Student: What is the target, and where does the binder sit?

Tutor: It is a MIP18 family-like domain-containing protein from the Terrabacteria group. A minibinder lays two helices across a mostly loop-built site rich in aromatic residues and prolines. All structures and binding effects here are computed, not measured in a laboratory.

Student: These are the sequences.

Target: MIGTKGRDPMQKRSDDLARRLFGDSTTEGGEMAKFTEDDVRERLKQVIDPELGVDVVNLGLIYGIDLIDREDGKTDVLITMTLTTFGCPLGPILTEEVNYALRDLPDLGNVEVNLVWSPPWTPDMMSEEAKDALGIW

Starting binder: SRRRELEREERRLERRLKMLRKFIRLFRRQRRFFREERARFRRAAGGRMDEATREQLRAYERYIAFYADEVRYLRREYRDAERELRDVRRELRQ

Structure prediction before any mutation:
Amino acid sequence: MIGTKGRDPMQKRSDDLARRLFGDSTTEGGEMAKFTEDDVRERLKQVIDPELGVDVVNLGLIYGIDLIDREDGKTDVLITMTLTTFGCPLGPILTEEVNYALRDLPDLGNVEVNLVWSPPWTPDMMSEEAKDALGIW
Amino acid sequence: SRRRELEREERRLERRLKMLRKFIRLFRRQRRFFREERARFRRAAGGRMDEATREQLRAYERYIAFYADEVRYLRREYRDAERELRDVRRELRQ
């Protein structure tokens, strides 16, 4: 891990969590959620990390998005993510902004933000667009 | 033109140095955070050294080492970019 980070195996844990909660495409014959993981990810681009001035998606802070369909037709959302810095009130602020960004998704149930320390964030996790815009590549 | 290329490179390197300074500060704060968490955990353990306690201390030590390595890497990147910027500025003065 010294000096340079590519994509590491721990980022795959968010994908594995989604499989555990939903399975792959296991719902048959029924209506799927009114929004997708991509819809959630797009909304999360409204959430800006005030330290770096870049949205949480392009920073690579979103490790997983899990959708859980309820019997009442609503869909709960679990966001697994990290922070660029811990030890200040940034976590609660970003959690509130995540909730706000998702507020008007159709048939939205509960939104939970799971803040994790691992894997540690590095600049290599940023999208190529963000790296290019910031001039750090 | 060659001059326009050098001016673009100068601005790119200035942005890079600014961002590297930010990342170095961020990772130094993270290293400090985990050092403090390790100290807090050690105090709460009160001298217990069972396997679970040792595992948690090793985890904190891995985080501290990770961020120390990142700071070292970023400082090297910073020094390299400084040299590049000086070279570009020297050429622009010609």
């Amino acid at each position: 891990m010294i000096g340079t980070k590519g994509r590491d195996p721990m980022q795959k844990r968010s994908d594995d969590l989604a499989r555990r909660l939903f399975g792959d495409s296991t719902t048959e014959g029924g209506e799927m959620a009114k929004f997708t993981e991509d819809d959630v990810r797009e909304r999360l681009k409204q959430v800006i990390d005030p330290e770096l001035g870049v949205d949480v998606v392009n920073l690579g802070l979103i490790y997983g998005i899990d959708l859980i369909d309820r019997e009442d037709g609503k869909t709960d959302v679990l966001i697994t993510m990290t922070l660029t810095t811990f030890g200040c009130p940034l976590g609660p602020i970003l959690t509130e902004e995540v909730n706000y960004a998702l507020r008007d998704l159709p048939d939205l149930g509960n939104v939970e933000v799971n803040l994790v320390w691992s894997p540690p964030w590095t600049p290599d996790m940023m999208s190529e667009e963000a790296k290019d815009a910031l001039g750090i590549w | 033109s060659r001059r326009r290329e050098l001016e673009r490179e100068e601005r790119r390197l200035e942005r890079r140095l600014k961002m590297l300074r930010k990342f170095i500060r961020l990772f130094r704060r993270q290293r400090r955070f985990f050092r403090e968490e390790r100290a807090r955990f050690r105090r709460a353990a009160g001298g217990r050294m069972d396997e679970a306690t040792r595992e948690q201390l090793r985890a904190y030590e891995r985080y501290i080492a990770f961020y120390a390595d990142e700071v070292r890497y970023l400082r090297r990147e910073y020094r390299d970019a400084e040299r590049e910027l000086r070279d570009v500025r020297r050429e622009l003065r010609q």

Would F33L help or hurt the interaction?

Tutor: It is predicted to hurt badly. In the first helix, the binder's Phe33 rests against the target's Phe86, Gly87 and Trp117. Leucine keeps only Phe86, and binder Phe34 and Tyr60 also lose Trp117. This patch seems to need a broad ring.

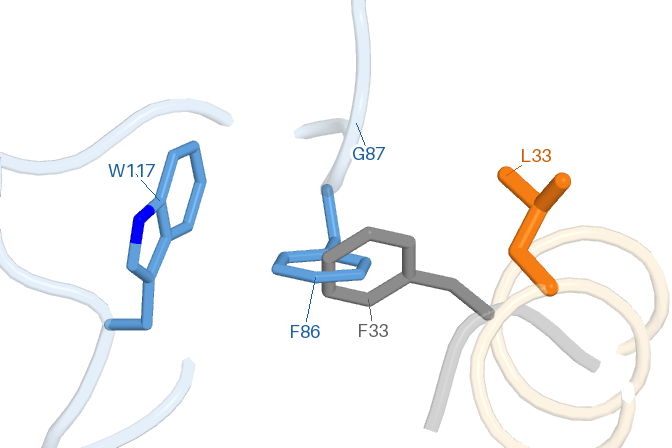
F33L beside target Phe86, Gly87 and Trp117, with the old side chain gray, the new one orange and target residues blue. Here and below, any dashes link polar atoms that lie close in one sampled model; the text counts only contacts that most of the models share.

Student: Does L26M with E37P impair binding?

Tutor: Yes, predicted binding is impaired. Binder Leu26 touches target Glu51, Leu52 and Thr85, while methionine keeps only Glu51. Position 37 has no steady contact either way, but proline may disturb the first helix, so I cannot separate the edits.

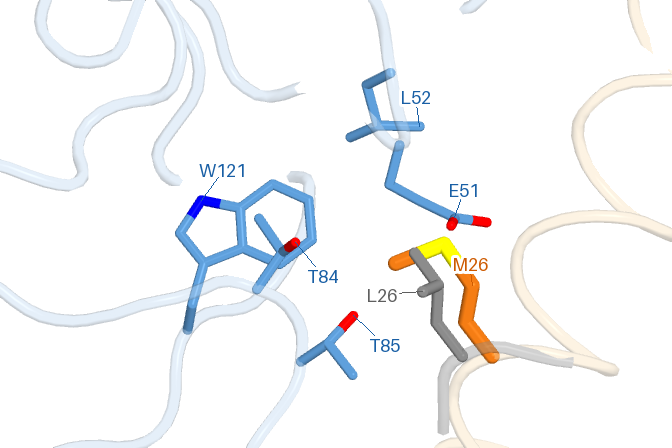
L26M with target Glu51, Leu52, Thr84, Thr85 and Trp121.

Student: True or false: F27L would outperform the best design so far.

Tutor: False, they are predicted to roughly tie, so the start stays. Binder Phe27 lies against target Trp121 and Pro123. Leucine only grazes them, but apparently supplies enough nonpolar bulk.

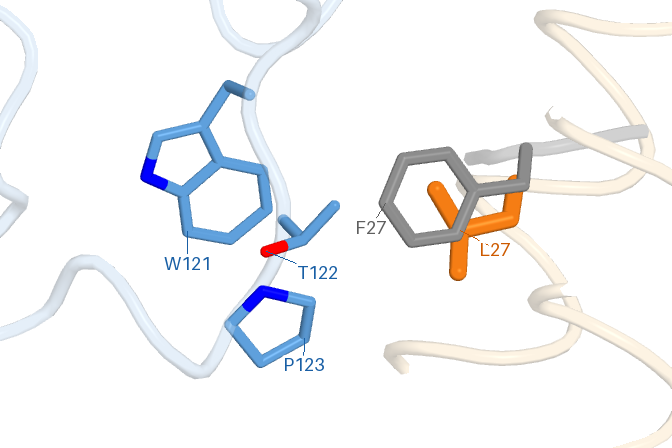
F27L with target Trp121, Thr122 and Pro123.

Student: How does R16M with E70S compare?

Tutor: It probably underperforms in the predictions. Binder Arg16 hydrogen-bonds to the backbone of target Ile136, which methionine's side chain cannot do. In the second helix, Ser70 loses the glutamate's faint contact with target Thr122. Either edit could be responsible.

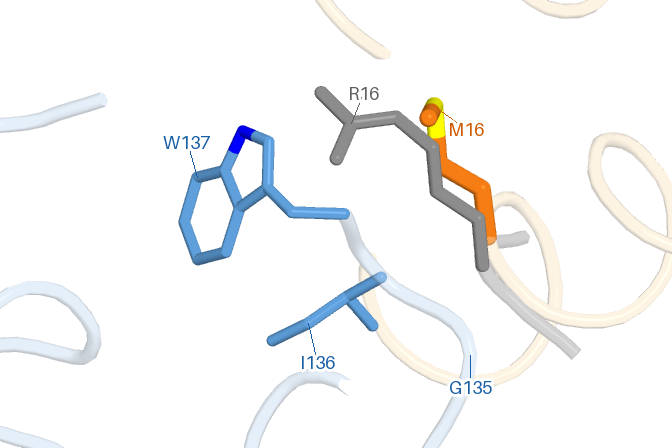
R16M with target Gly135, Ile136 and Trp137.

Student: Is the effect of L20Y with Y63L on affinity positive, negative or null?

Tutor: Positive, as modelled, and both edits carry forward. Binder position 20 has no steady target contact before or after, and Leu63 covers target Trp117 and Pro120 as tyrosine does. Binder Arg16 even loses its hydrogen bond. The contacts do not explain the gain or single out either edit.

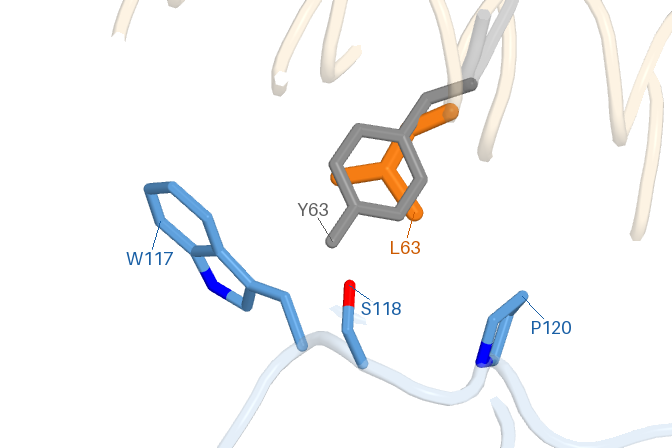
Y63L with target Trp117, Ser118 and Pro120.

Student: Would L74Y help or hurt?

Tutor: It is expected to help, and it joins the best design so far. Leu74, in the binder's second helix, has no steady contact, whereas tyrosine reaches target Pro123. Aromatic rings pack well against proline, a plausible source of the gain. Binder Tyr20 also now meets target Ile136.

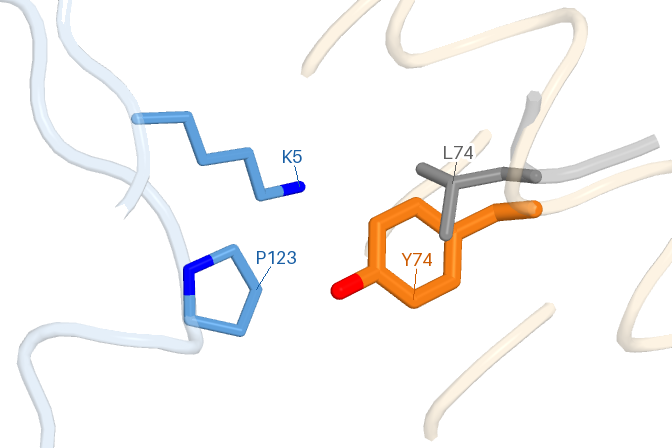
L74Y with target Lys5 and Pro123.

Student: Does Q30N impair binding?

Tutor: No, it improves predicted binding and is kept. Binder Gln30 touches target Thr85 and hydrogen-bonds to the Phe86 backbone. Asparagine keeps that bond, adds one to the Thr84 backbone and nestles against Phe86. The shorter side chain seems to place its amide better for this loop.

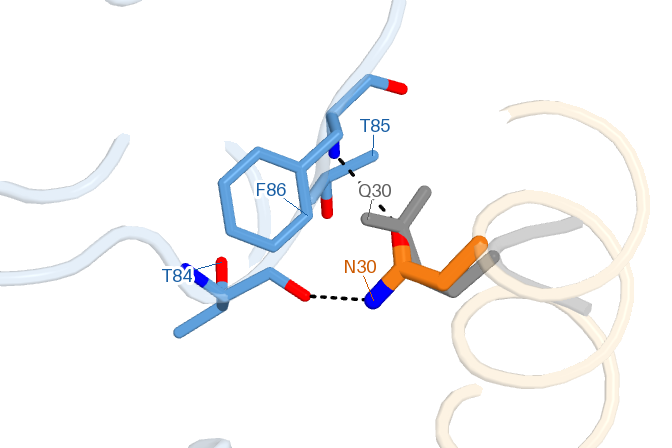
Q30N with target Thr84, Thr85 and Phe86.

Student: True or false: F34L with E70D would beat the best design so far.

Tutor: False, it is predicted to fall far behind. Binder Phe34 spans target Phe86 and Trp117, but leucine holds only Phe86, and Asp70 loses the light touch on target Thr122. Binder Tyr60 and Leu63 also leave Trp117. The smaller side chain at 34 may loosen this cluster, though the aspartate could contribute.

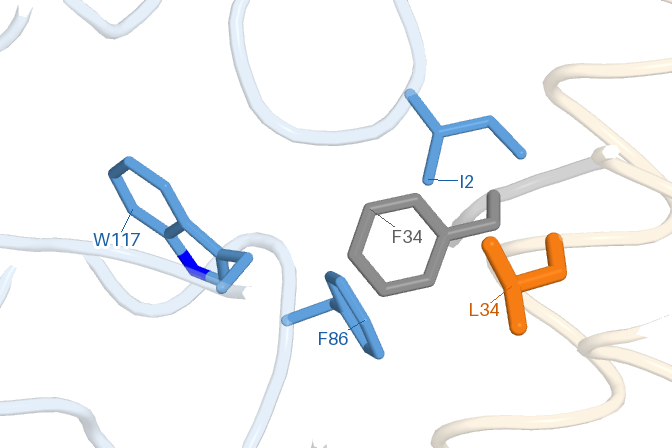
F34L with target Ile2, Phe86 and Trp117.

Student: How does R15K compare?

Tutor: It probably matches the best design so far in predicted binding, and is not kept. Binder Arg15 skims target Leu134 and Gly135. Lysine leans on Leu134 and hydrogen-bonds to the Ala133 backbone, but such contacts may be too exposed to add much.

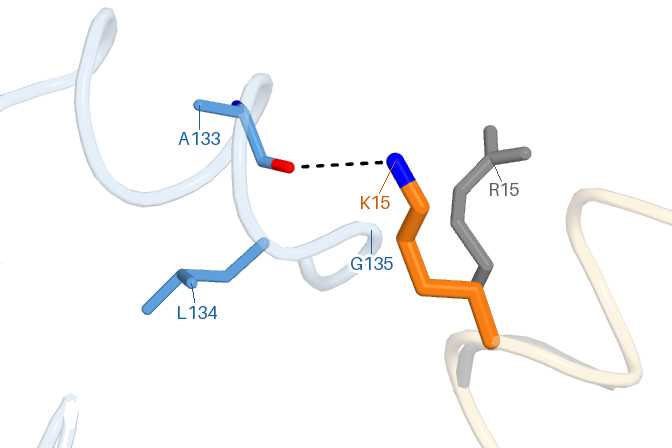
R15K with target Ala133, Leu134 and Gly135.

Student: Is the effect of E70Q positive, negative or null?

Tutor: Essentially null in the predictions, so glutamate stays. Both side chains just brush target Thr122, which suggests that the binder needs no negative charge here.

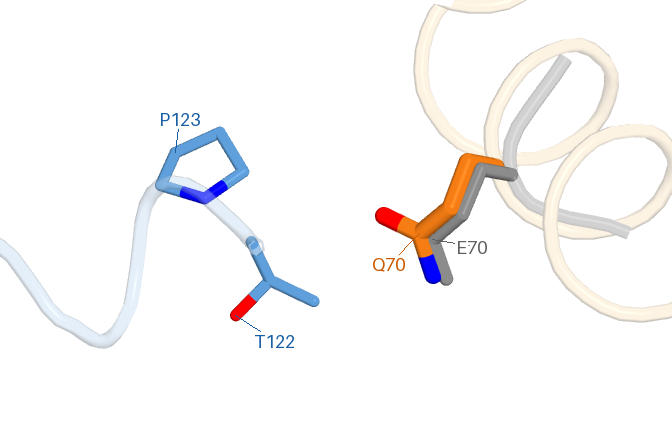
E70Q with target Thr122 and Pro123.

Student: Would L26M alone help or hurt?

Tutor: Neither, really, as computed, so leucine stays. Binder Leu26 now rests on target Thr84, and flexible methionine adds Glu51, Leu52 and Thr85 without evident benefit. That casts suspicion on the proline in the earlier pair, although the surrounding design has changed.

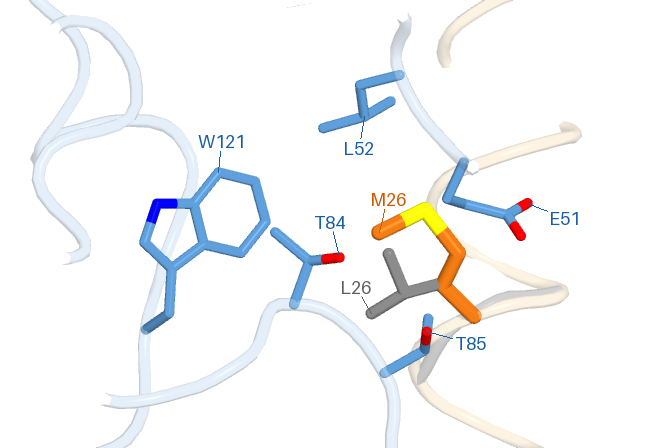
L26M with target Glu51, Leu52, Thr84, Thr85 and Trp121.

Student: Does F23Q impair binding?

Tutor: Yes, predicted binding is severely impaired. The binder's Phe23 sits among target Leu52, Pro123 and Ile136, and glutamine retains only Pro123. A polar amide is probably a poor match for these greasy neighbours.

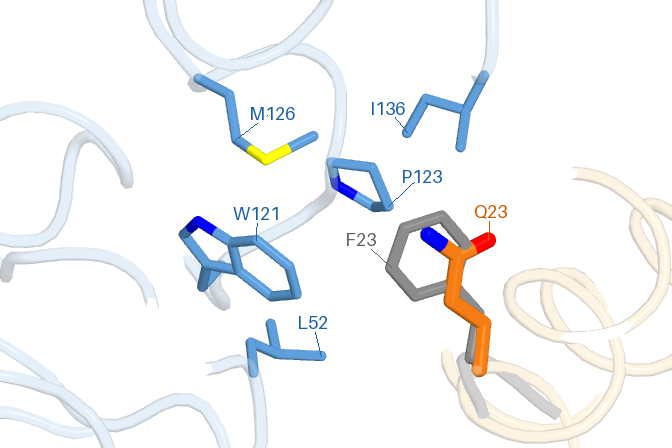
F23Q with target Leu52, Trp121, Pro123, Met126 and Ile136.

Student: True or false: R16H with F34L would outperform the best design so far.

Tutor: False, it is expected to underperform. Binder position 16 only skirts the target around Gly135 with either residue. Leu34 keeps target Trp117 this time but loses Phe86. In neither variant does leucine bridge both rings, which points toward F34L without isolating it.

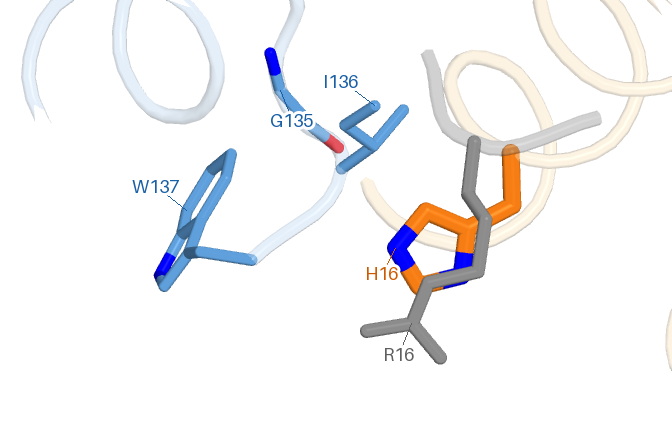
R16H with target Gly135, Ile136 and Trp137.

Student: How does L26S with Y67I compare?

Tutor: It probably underperforms, by a wide predicted margin. Binder Ser26 trades packing on target Thr84 for hydrogen bonds to the Thr84 backbone and Thr85. Binder Ile67 loses the tyrosine's contact with target Pro120. The new bonds may not repay the lost packing, but the cost cannot be divided between the edits.

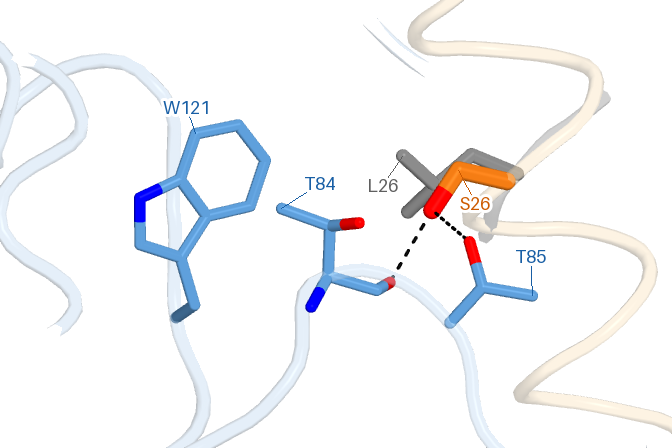
L26S with target Thr84, Thr85 and Trp121.

Student: Is the effect of R16M alone positive, negative or null?

Tutor: About null, as modelled, and arginine stays. By now binder Arg16 only grazes target Gly135 and Trp137, and methionine grazes Ile136. The earlier setback might reflect E70S, or the hydrogen bond that arginine makes in the starting design.

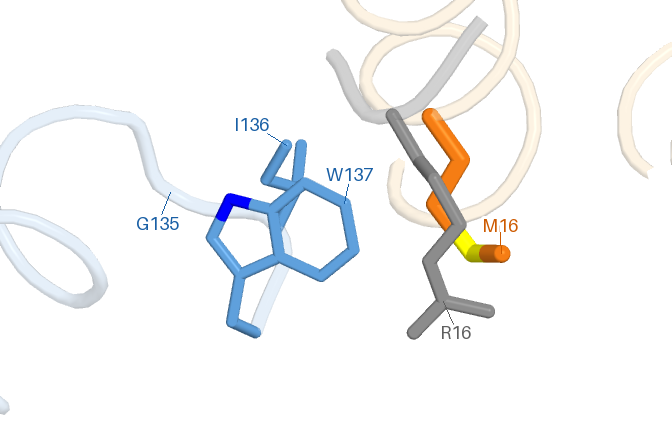
R16M with target Gly135, Ile136 and Trp137.

Student: Would F27T help or hurt?

Tutor: It is predicted to hurt. Threonine loses the binder's contacts from this position to target Trp121 and Pro123. Since leucine is tolerated in the starting design, the likely need is nonpolar bulk, which small, polar threonine lacks.

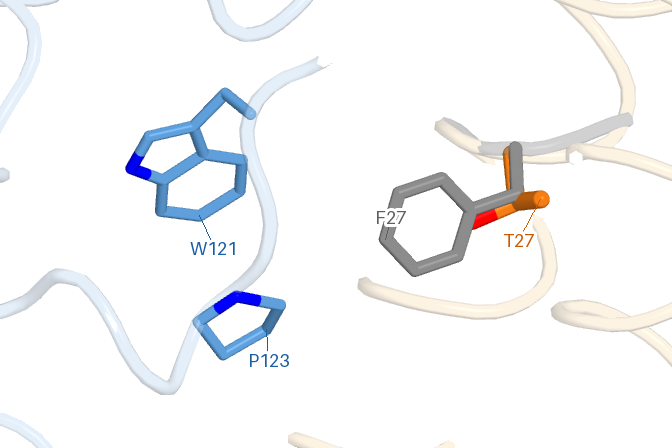
F27T with target Trp121 and Pro123.

Student: Does F23M with Y74H impair binding?

Tutor: No, predicted binding is left about intact, though neither edit is kept. Binder Met23 holds target Leu52 and Pro123 and exchanges Ile136 for Trp121, while binder His74 only brushes Pro123. Unlike glutamine, methionine seems to preserve the nonpolar packing, although the two edits could offset each other.

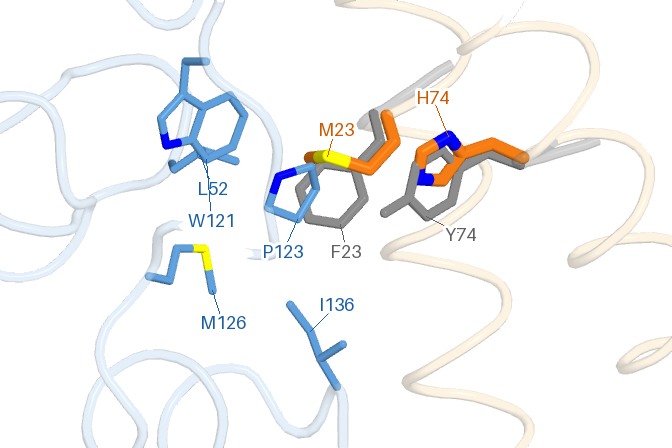
F23M and Y74H with target Leu52, Trp121, Pro123, Met126 and Ile136.

Student: True or false: F33Y would outperform the best design so far.

Tutor: False, the predictions make it a near tie, so phenylalanine stays. The binder's tyrosine covers the same target residues, Phe86 and Gly87. Given the leucine result, the ring appears to matter, while the hydroxyl adds little.

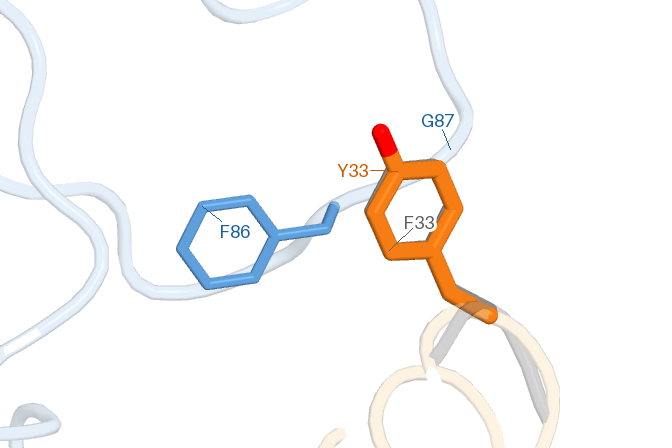
F33Y with target Phe86 and Gly87.

Student: Which design is best overall?

Tutor: The one carrying L20Y, Q30N, Y63L and L74Y. It is predicted to bind far better than the start, with a confidently modelled interface.

Its sequence is: SRRRELEREERRLERRLKMYRKFIRLFRRNRRFFREERARFRRAAGGRMDEATREQLRAYERLIAFYADEVRYYRREYRDAERELRDVRRELRQ

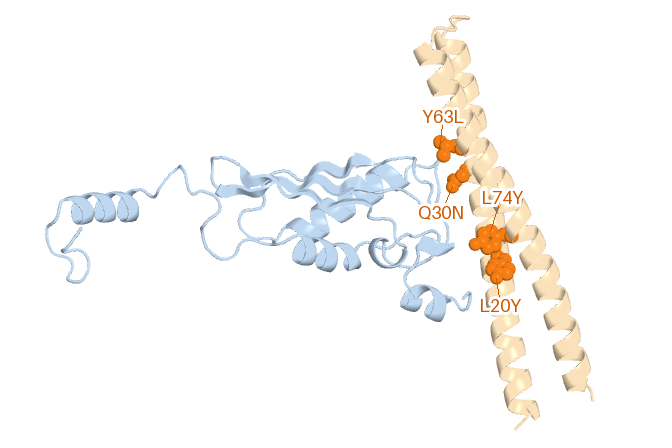
The whole final complex, with the target pale blue, the binder pale orange and side chains that differ from the start as orange spheres.

Student: So what does this target want from a binder?

Tutor: The predictions favor nonpolar packing around a well-placed amide. On the binder's first helix, they favor large hydrophobic residues at 23 and 27, facing target Leu52, Trp121, Pro123 and Ile136. They favor asparagine at 30 for the backbone of target Thr84 and Phe86, and an aromatic ring at 33 over Phe86 and Gly87. Leucine or methionine suits 26, and phenylalanine at 34 probably helps by bridging target Phe86 and Trp117.

On the second helix, tyrosine at 74 is favored over leucine for reaching target Pro123. Binder Tyr60, Leu63, Phe66 and Tyr67 cover the target's Trp117, Pro120 and Thr122, though their separate contributions are unknown. The substitutions made singly at binder positions 15, 16 and 70 change little.

The predictions disfavor polar replacements at binder 23 and 27 and leucine at 33. Less certainly, because these come only in pairs, they disfavor serine at 26, leucine at 34, proline at 37, isoleucine at 67 and shorter side chains at 70.